The target is an oxidoreductase from leotiomyceta.

Target sequence: MLKNTDAEYPPTLIFTSATAALKGSANCASFATGKFAMRALAQSLAREFGPKGIHVNHAIIDGVIDIERTAHYKFDHPEAKIKPEAIADAYWYLHTQPRTCFTNEIDMRPAVEKW

Starting minibinder sequence: NELAKLIKKIAKEMGLEPFIEELKLENGVAPMIVVMKGDDDDPDEYEEMKELVPIVMPILQKRLQ

A model of the two together, with the target as the first chain:
């Protein structure tokens, strides 16, 4: 594709968070507030720094990542965990987006996971 | 860098524990990845997110080179 655009890719800030939706329970108000605070921070920085050419994104990893820490999680389906290489591909896509189309939030989830 | 300092300051004011990793290249700035933990977050989940970072950053670095 266009190798000479690699030096022109914008600075990219990727907030990486995990699934944490415990909405509606009595003990989740402070937890939900904290998660919304992180999302609000990412949005605020995107609004402030986007015009300065900095791509700010909030990436939600809505599944178990296939890494050594999670090896003990056993699933029947071979595609139940998110491959870290697939996350890297998504982050590369974010980093290489044109200034005319910054993605502010993505939600990544195994296709087979019920949610 | 100044953005990382700002993020750390704001995270502490919000009661969040930040983890920030950035790549630096001679001719540019690579992606910066931020992971945060609040008081109610599962610590195993936070560690999982942090362990992702050293796996994806080298992949991104190779593509920038």
């Amino acid at each position: 594709m266009l190798k000479n655009t690699d030096a022109e890719y914008p600075p990219t800030l990727i907030f990486t968070s995990a699934t944490a939706a415990l909405k509606g329970s009595a003990n989740c108000a402070s937890f939900a507030t904290g998660k919304f605070a992180m999302r609000a921070l990412a949005q605020s920085l995107a609004r402030e720094f986007g015009p300065k050419g900095i791509h700010v994104n909030h990436a939600i990893i809505d599944g178990v990542i296939d890494i050594e820490r999670t090896a003990h999680y056993k699933f029947d389906h071979p595609e139940a965990k998110i491959k870290p290489e697939a996350i890297a591909d998504a982050y590369w896509y974010l980093h290489t987006q044109p200034r005319t189309c910054f993605t502010n939030e993505i939600d990544m989830r195994p296709a087979v996971e019920k949610w | 860098n100044e953005l990382a300092k700002l993020i750390k300051k704001i995270a502490k004011e919000m009661g969040l524990e930040p983890f920030i990793e950035e790549l630096k290249l001679e001719n540019g700035v690579a992606p910066m990845i931020v992971v945060m933990k609040g008081d109610d977050d599962d610590p195993d989940e936070y560690e999982e997110m942090k362990e992702l970072v050293p796996i994806v950053m080298p992949i991104l670095q190779k593509r920038l080179q």

However plausible, the structures and binding effects described here are computed, not measured.

## Step 1: Asp44→Glu

Asp44, in the binder's second helix, forms a salt bridge with target Arg69. The Asp44→Glu variant is assessed here, and its predicted binding is stronger than that of the starting design.

Glu44 keeps the bridge, while binder Asp40 leaves target Phe31 to touch Ala32 and hydrogen-bond with Thr33. The extra methylene may let the carboxylate reach Arg69 more comfortably. This variant becomes the baseline, the best design so far, on which further substitutions are made and judged.

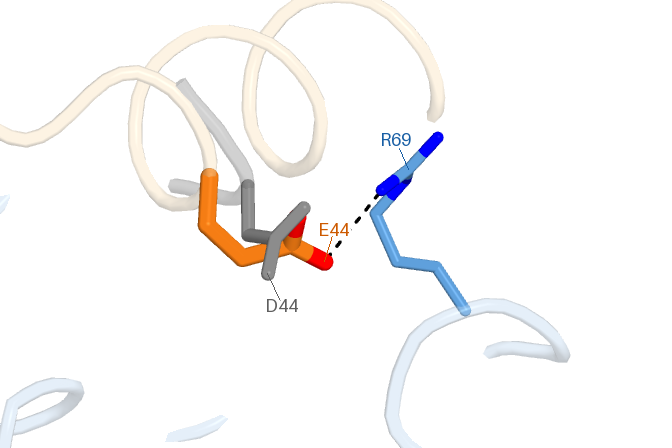
Asp44→Glu beside target Arg69, with the old side chain gray, the new one orange and the target blue. In every panel, a dashed line is a polar contact in that particular model; the discussion ignores those that don't recur across predictions.

## Step 2: Ile7→Val, Glu47→Arg and Arg63→Val

Ile7, in the binder's first helix, touches target Leu13 and Phe15. In its second helix, Glu47 lies against target Arg69, and Arg63 pairs with target Asp89 while resting on Trp92. In the triple variant, predicted recognition of the target is far poorer.

Val7 loses Leu13, Val63 loses the salt bridge, and Arg47 sets a positive charge against Arg69. Each could be costly, but their shares cannot be separated.

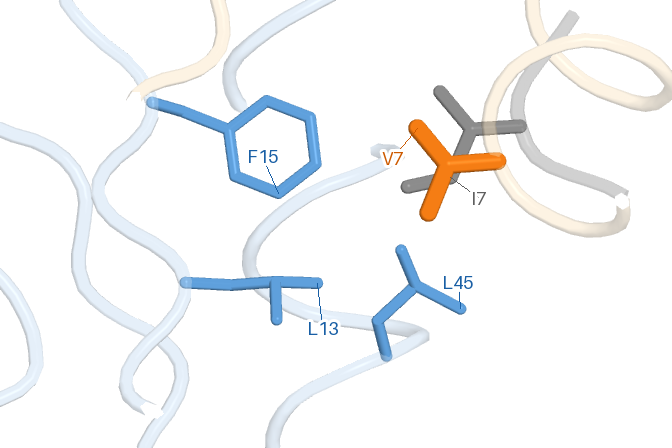
Ile7→Val with target Leu13, Phe15 and Leu45.

## Step 3: Leu64→Trp

Leu64, near the end of the binder's second helix, contacts target Tyr9 and Trp92. What Leu64→Trp produces is weaker predicted binding.

Trp64 retains Trp92 but exchanges Tyr9 for target His95. The rigid indole probably fits this site less well than leucine, despite offering more surface.

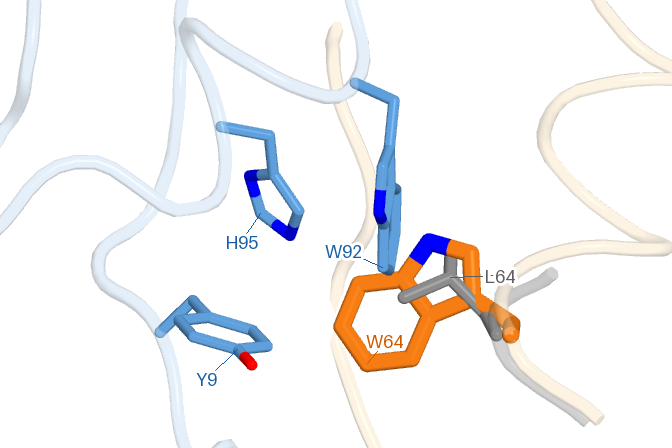
Leu64→Trp with target Tyr9, Trp92 and His95.

## Step 4: Asp42→Thr

Asp42, in the loop before the binder's second helix, rests against target Lys23. Swapped into the baseline, Asp42→Thr is predicted to impair binding.

Thr42 has no lasting target contact. Binder Asp40 shifts toward target Gly34 and Lys35, and binder Glu45 loses its hold on Ala18 and Lys35. Removing a charge near lysine and disturbing the loop may both contribute.

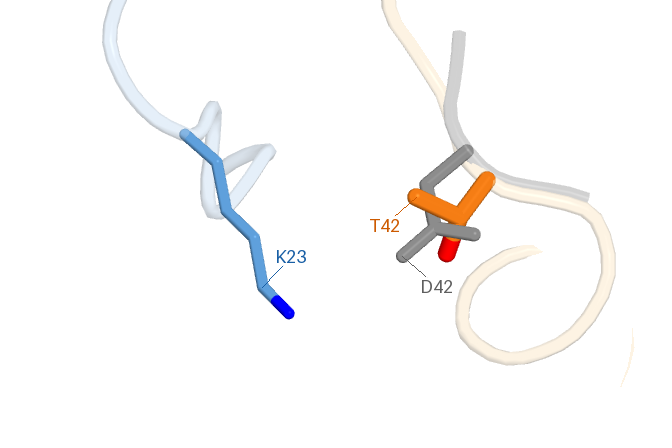
Asp42→Thr with target Lys23.

## Step 5: Glu45→Ile

Glu45, in the binder's second helix, touches target Ala18 and Leu22 and forms a salt bridge with Lys35. When the Glu45→Ile variant is assessed, its computed binding is weaker than the baseline's.

Ile45 only grazes Ala18, and binder Asp40 loses contacts with target Ala32 and the Thr33 backbone. The cost in this baseline may come from that loop disturbance as much as from the missing bridge.

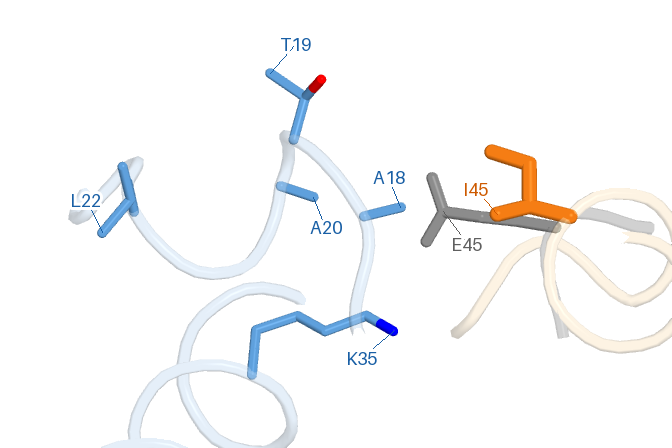
Glu45→Ile with target Ala18, Leu22 and Lys35.

## Step 6: Met36→Tyr, Glu44→Trp and Glu45→Thr

Met36, on the binder's second strand, nestles against target Phe15, Met38 and Leu41, while binder Glu44 and Glu45 pair with target Arg69 and Lys35. With all three replaced, modelled recognition is far poorer.

Tyr36 keeps Met38 but otherwise turns to target Ser17, Gly34 and Lys35. Trp44 meets target Tyr73, and Thr45 makes only faint contact. Losing hydrophobic packing together with both salt bridges is a likely cause, though no single substitution can be blamed.

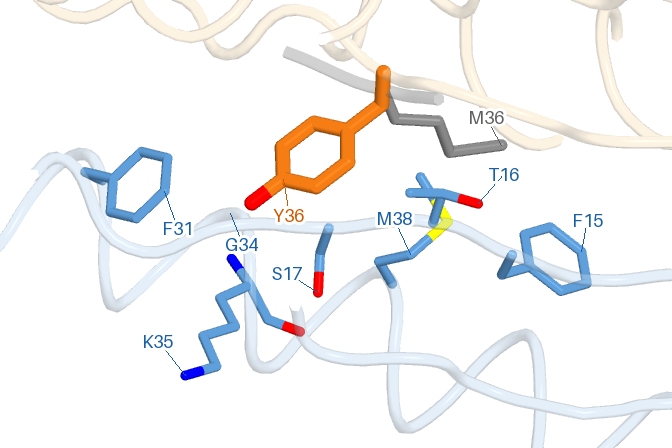
Met36→Tyr with target Phe15, Ser17, Gly34, Lys35 and Met38.

## Step 7: Asp40→Leu

The binder's loop residue Asp40 touches target Ala32 and hydrogen-bonds with Thr33. What Asp40→Leu yields is much weaker predicted binding.

Leu40 finds no steady partner, and the backbone hydrogen bond to target Thr12 passes from binder Met32 to Pro31 and Ile33. A bulky hydrophobic group may be unsuited to this loop, with effects that reach the strand pairing.

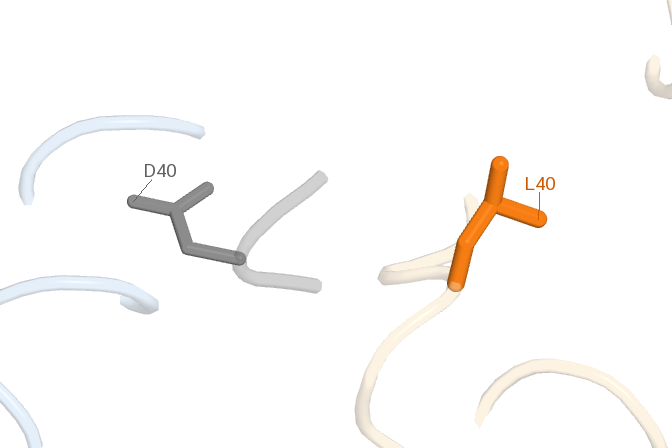
Asp40→Leu, with the old binder laid onto the new pose and no target residue near enough to draw.

## Step 8: Leu3→Met, Ile33→Ala and Leu64→Met

Leu3, in the binder's first helix, touches target Leu13 and Phe49. Its strand residue Ile33 meets target Tyr91, and Leu64 meets target Tyr9 and Trp92. Introduced together, the three substitutions are predicted to impair binding.

Met3 keeps the same partners, Ala33 no longer reaches Tyr91, and Met64 trades Tyr9 for target His95. Alanine may leave a cavity, but Met64 also repeats the trade seen in step 3, so the cause is uncertain.

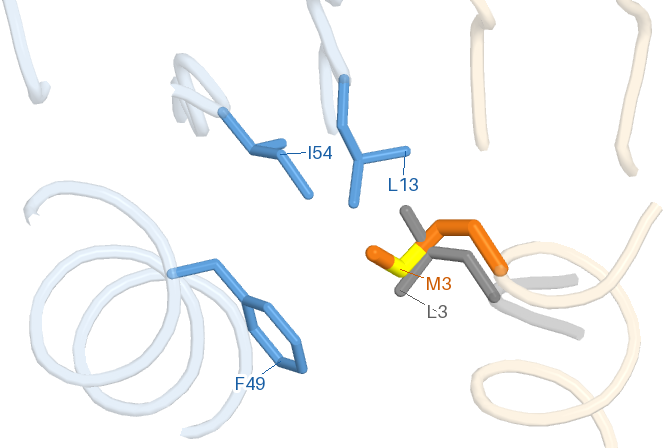
Leu3→Met with target Leu13, Phe49 and Ile54.

## Step 9: Pro31→Ile

Pro31, on the binder's second strand, lies against target His95. The variant assessed is Pro31→Ile, and its predicted binding is stronger than the baseline's.

Ile31 still touches His95, and neighbouring Ala30 gains a backbone hydrogen bond with target Thr12. Binder Leu3 and Ile7 reach target Ile54 and Leu45, although some contacts lapse, including that of binder Asp40 with Ala32. Beta-branched isoleucine favors strand geometry more than proline does, which plausibly improves pairing with the target's strand. Ile31 joins Glu44 in the baseline.

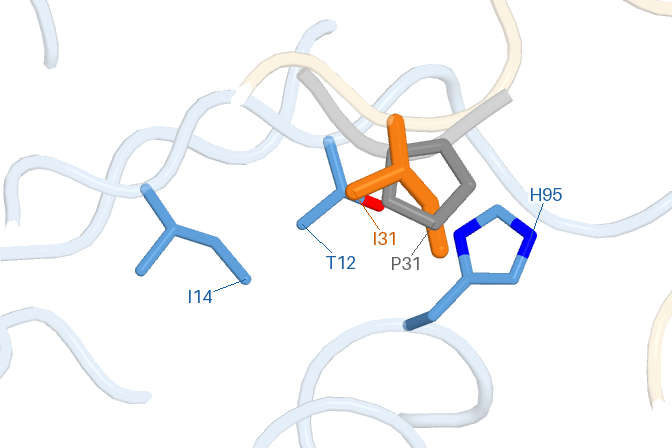
Pro31→Ile with target Thr12, Ile14 and His95.

## Step 10: Leu25→Phe, Asn27→Gln and Met36→Glu

Leu25, on the binder's first strand, has no steady target contact. Its loop residue Asn27 brushes target Ala7, and Met36 contacts target Phe15 and Met38. In this variant, predicted recognition is poorer.

Phe25 remains unengaged, and Gln27 brushes target Lys3. Glu36 gains target Ser17 and a backbone hydrogen bond to Thr16, but loses Phe15. A carboxylate at a hydrophobic site is a reasonable suspect, though it is not tested alone.

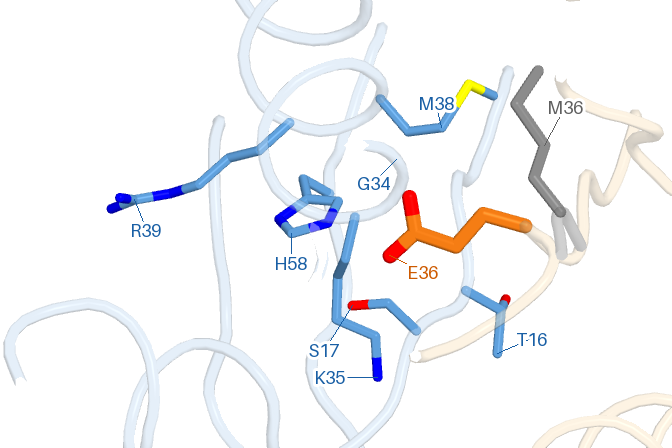
Met36→Glu with target Thr16, Ser17 and Met38.

## Step 11: Glu48→Ile

Glu48, in the binder's second helix, touches target Ile65 and Thr70 and hydrogen-bonds to the Ile65 backbone. What Glu48→Ile produces is essentially unaltered predicted binding.

Ile48 lies against target Arg69 and Thr70, while binder Glu51 gains contact with Ile67 and a hydrogen bond to the Arg69 backbone. These gains may offset the lost bond. The baseline keeps Glu48.

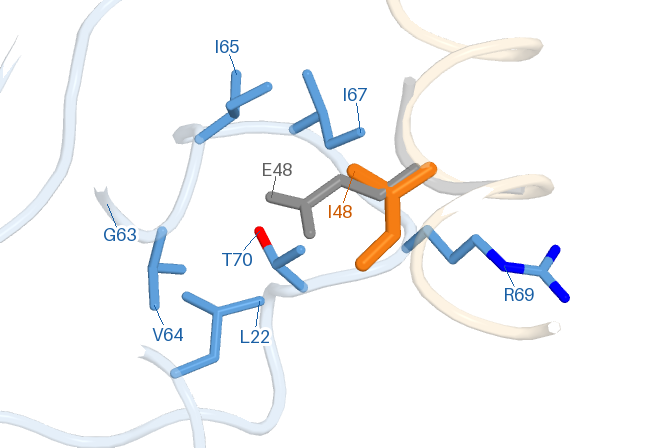
Glu48→Ile with target Ile65, Ile67, Arg69 and Thr70.

## Step 12: Asp40→Gly

In the present baseline, binder Asp40 only skims the target from Ser30 to Gly34. Swapped in, Asp40→Gly does not appreciably alter computed binding.

Gly40 just brushes target Phe31. With its earlier hydrogen bonds already gone, the aspartate apparently has little to lose, and glycine adds none of leucine's bulk. The substitution is not retained.

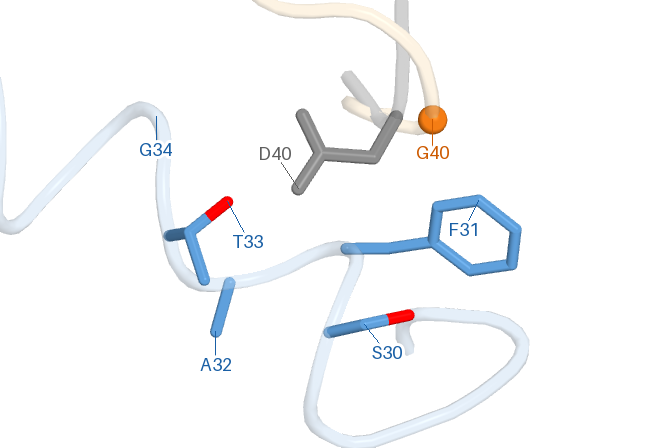
Asp40→Gly with target Ser30 through Gly34.

## Step 13: Glu45→Ile with Ile31 present

Binder Glu45 now touches target Ala18 and still pairs with Lys35. Glu45→Ile is assessed again, and its predicted binding is on par with the baseline's.

Ile45 again grazes Ala18 and gives up the salt bridge, so that bridge seems dispensable here. Unlike in step 5, binder Asp40 has no firm contacts to lose, which may explain why the same substitution fares differently. Glu45 stays.

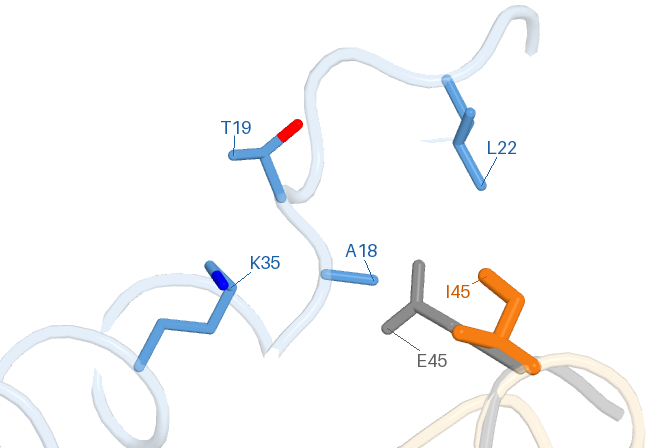
Glu45→Ile with target Ala18, Thr19, Leu22 and Lys35.

## Step 14: Leu6→Met

Leu6, in the binder's first helix, rests on target Phe49. In the Leu6→Met variant, predicted recognition is intact.

Met6 covers the same ring, although binder Leu3 slips from target Leu13 and Ile54. Either hydrophobic side chain appears adequate, and the baseline keeps leucine.

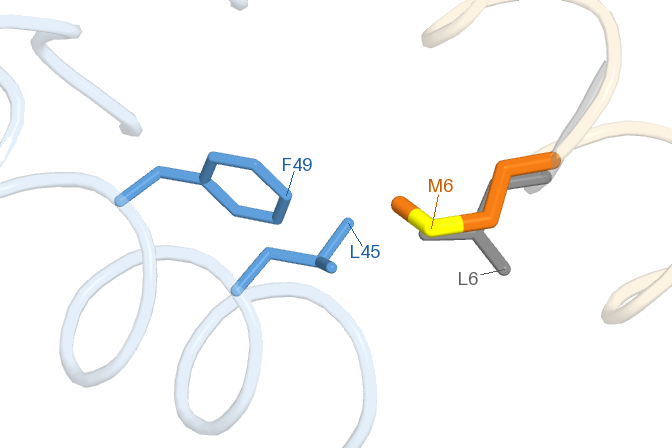
Leu6→Met with target Leu45 and Phe49.

## Step 15: Leu3→Ile

Binder Leu3 contacts target Leu13, Phe49 and Ile54. What Leu3→Ile gives is about the same modelled binding.

Ile3 keeps Phe49 and exchanges the others for target Met1 and Leu2. This end of the helix seems to accept alternative hydrophobic arrangements. The baseline is unchanged.

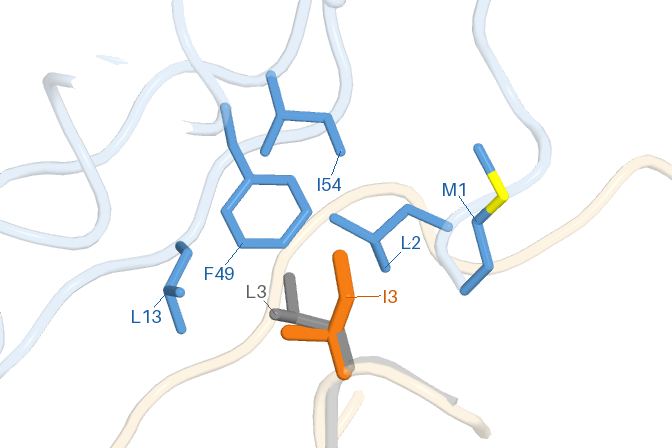
Leu3→Ile with target Met1, Leu2, Leu13, Phe49 and Ile54.

## Step 16: Val56→Pro

Val56, well inside the binder's second helix, sits against target Ala88. Placed in the baseline, Val56→Pro is predicted to impair binding severely.

Pro56 touches target Ile87, Ala88 and Tyr91, but binder Glu44 loses its bridge to Arg69, and the first helix sheds some packing. Proline lacks the amide hydrogen needed for helical hydrogen bonding, so it probably distorts the helix enough to outweigh any local gain.

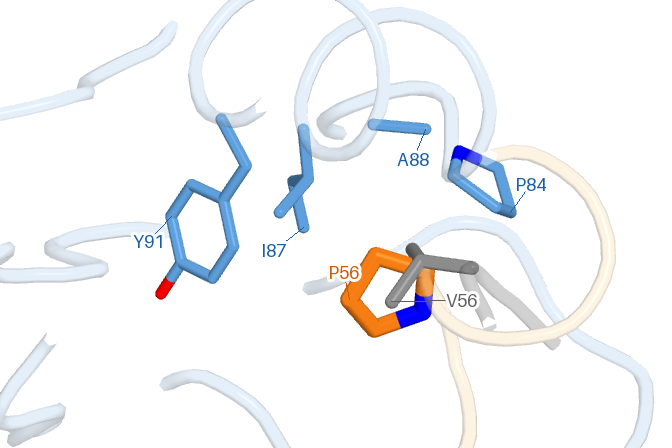
Val56→Pro with target Pro84, Ile87, Ala88 and Tyr91.

## Step 17: Asp40→Asn

Binder Asp40 still lies loosely along target Ser30 to Gly34. On assessment, the Asp40→Asn variant has predicted binding comparable to the baseline's.

Asn40, like glycine, only brushes target Phe31, suggesting that this baseline needs no charge here. Asp40 remains.

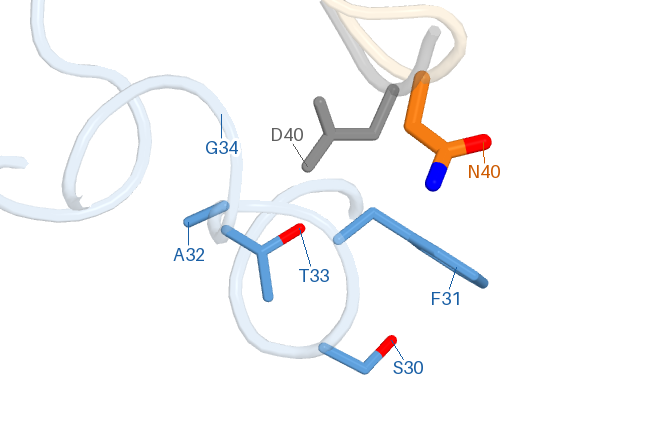
Asp40→Asn with target Ser30 through Gly34.

## Step 18: Glu2→Ser, Asp39→Pro and Tyr46→Phe

Glu2 lies in the binder's first helix, Asp39 in a loop and Tyr46 in its second helix, all without steady target contact. In the triple variant, predicted recognition is better.

None of the new residues engages the target either. Binder Leu16 gains target Ala37 and binder Leu3 loses Leu13, which hardly explains the result. A stiffer loop, altered internal packing or reduced negative charge might contribute, but none is isolated. All three substitutions enter the baseline.

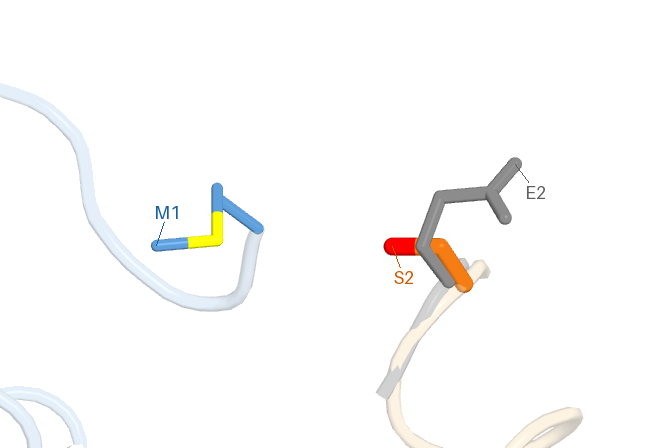
Glu2→Ser with target Met1.

## Step 19: Asn27→Arg

The binder's loop residue Asn27 now touches target Asn4. What Asn27→Arg produces is virtually unaltered predicted binding.

Arg27 forms a salt bridge with target Asp6 and lies against Glu8. Such a bridge may only repay the cost of desolvating and ordering a long side chain. The substitution is not kept.

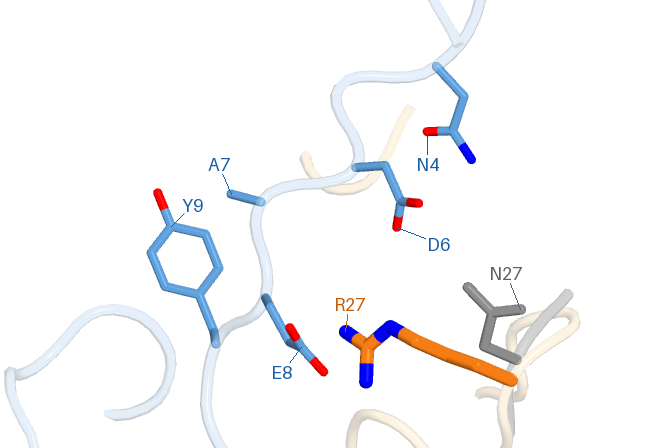
Asn27→Arg with target Asn4, Asp6 and Glu8.

## The resulting design

The best design is that of step 18, carrying Glu2→Ser, Pro31→Ile, Asp39→Pro, Asp44→Glu and Tyr46→Phe. Its predicted binding is far better than the starting design's, and its interface is modelled with confidence.

Final sequence: NSLAKLIKKIAKEMGLEPFIEELKLENGVAIMIVVMKGPDDDPEEFEEMKELVPIVMPILQKRLQ

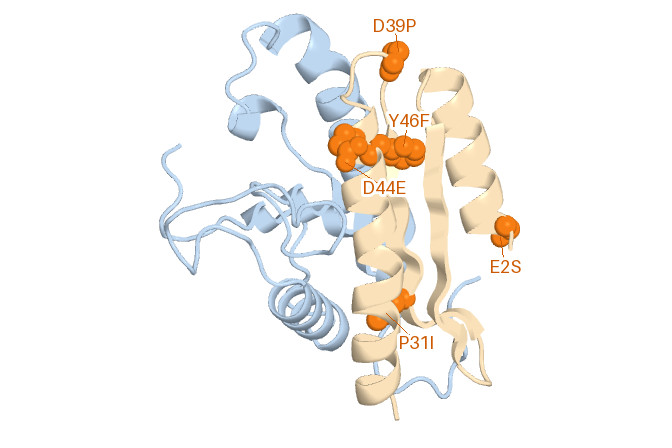
The final complex, with the target pale blue, the binder pale orange and side chains that differ from the start as orange spheres.

The predictions favor a binder whose strand pairs, through the backbone of Ala30, Met32 and Val34, with target Thr12, Ile14 and Thr16. Isoleucine suits position 31 better than proline. Hydrophobic Ile33 and Met36 appear worth keeping, although they are replaced only in combinations.

Hydrophobic helix faces flank this strand. Binder Leu3, Leu6, Ile7, Ile10 and Met14 cover the target patch around Phe15, Leu41 and Phe49, with similar side chains tolerated at 3 and 6. Binder Met49, Leu52, Ile55, Val56, Ile59, Leu60 and Leu64 follow the target surface from Ile65 to Trp92. Among charge pairs, glutamate at binder position 44 facing target Arg69 has the clearest support, while binder Arg63 facing Asp89 may also help. Positions 27 and 48 are more forgiving, and tolerance at 45 depends on the surrounding sequence.

The predictions disfavor proline at binder position 56, tryptophan at 64, threonine at 42 and leucine at 40, where small or polar residues are the safer choice.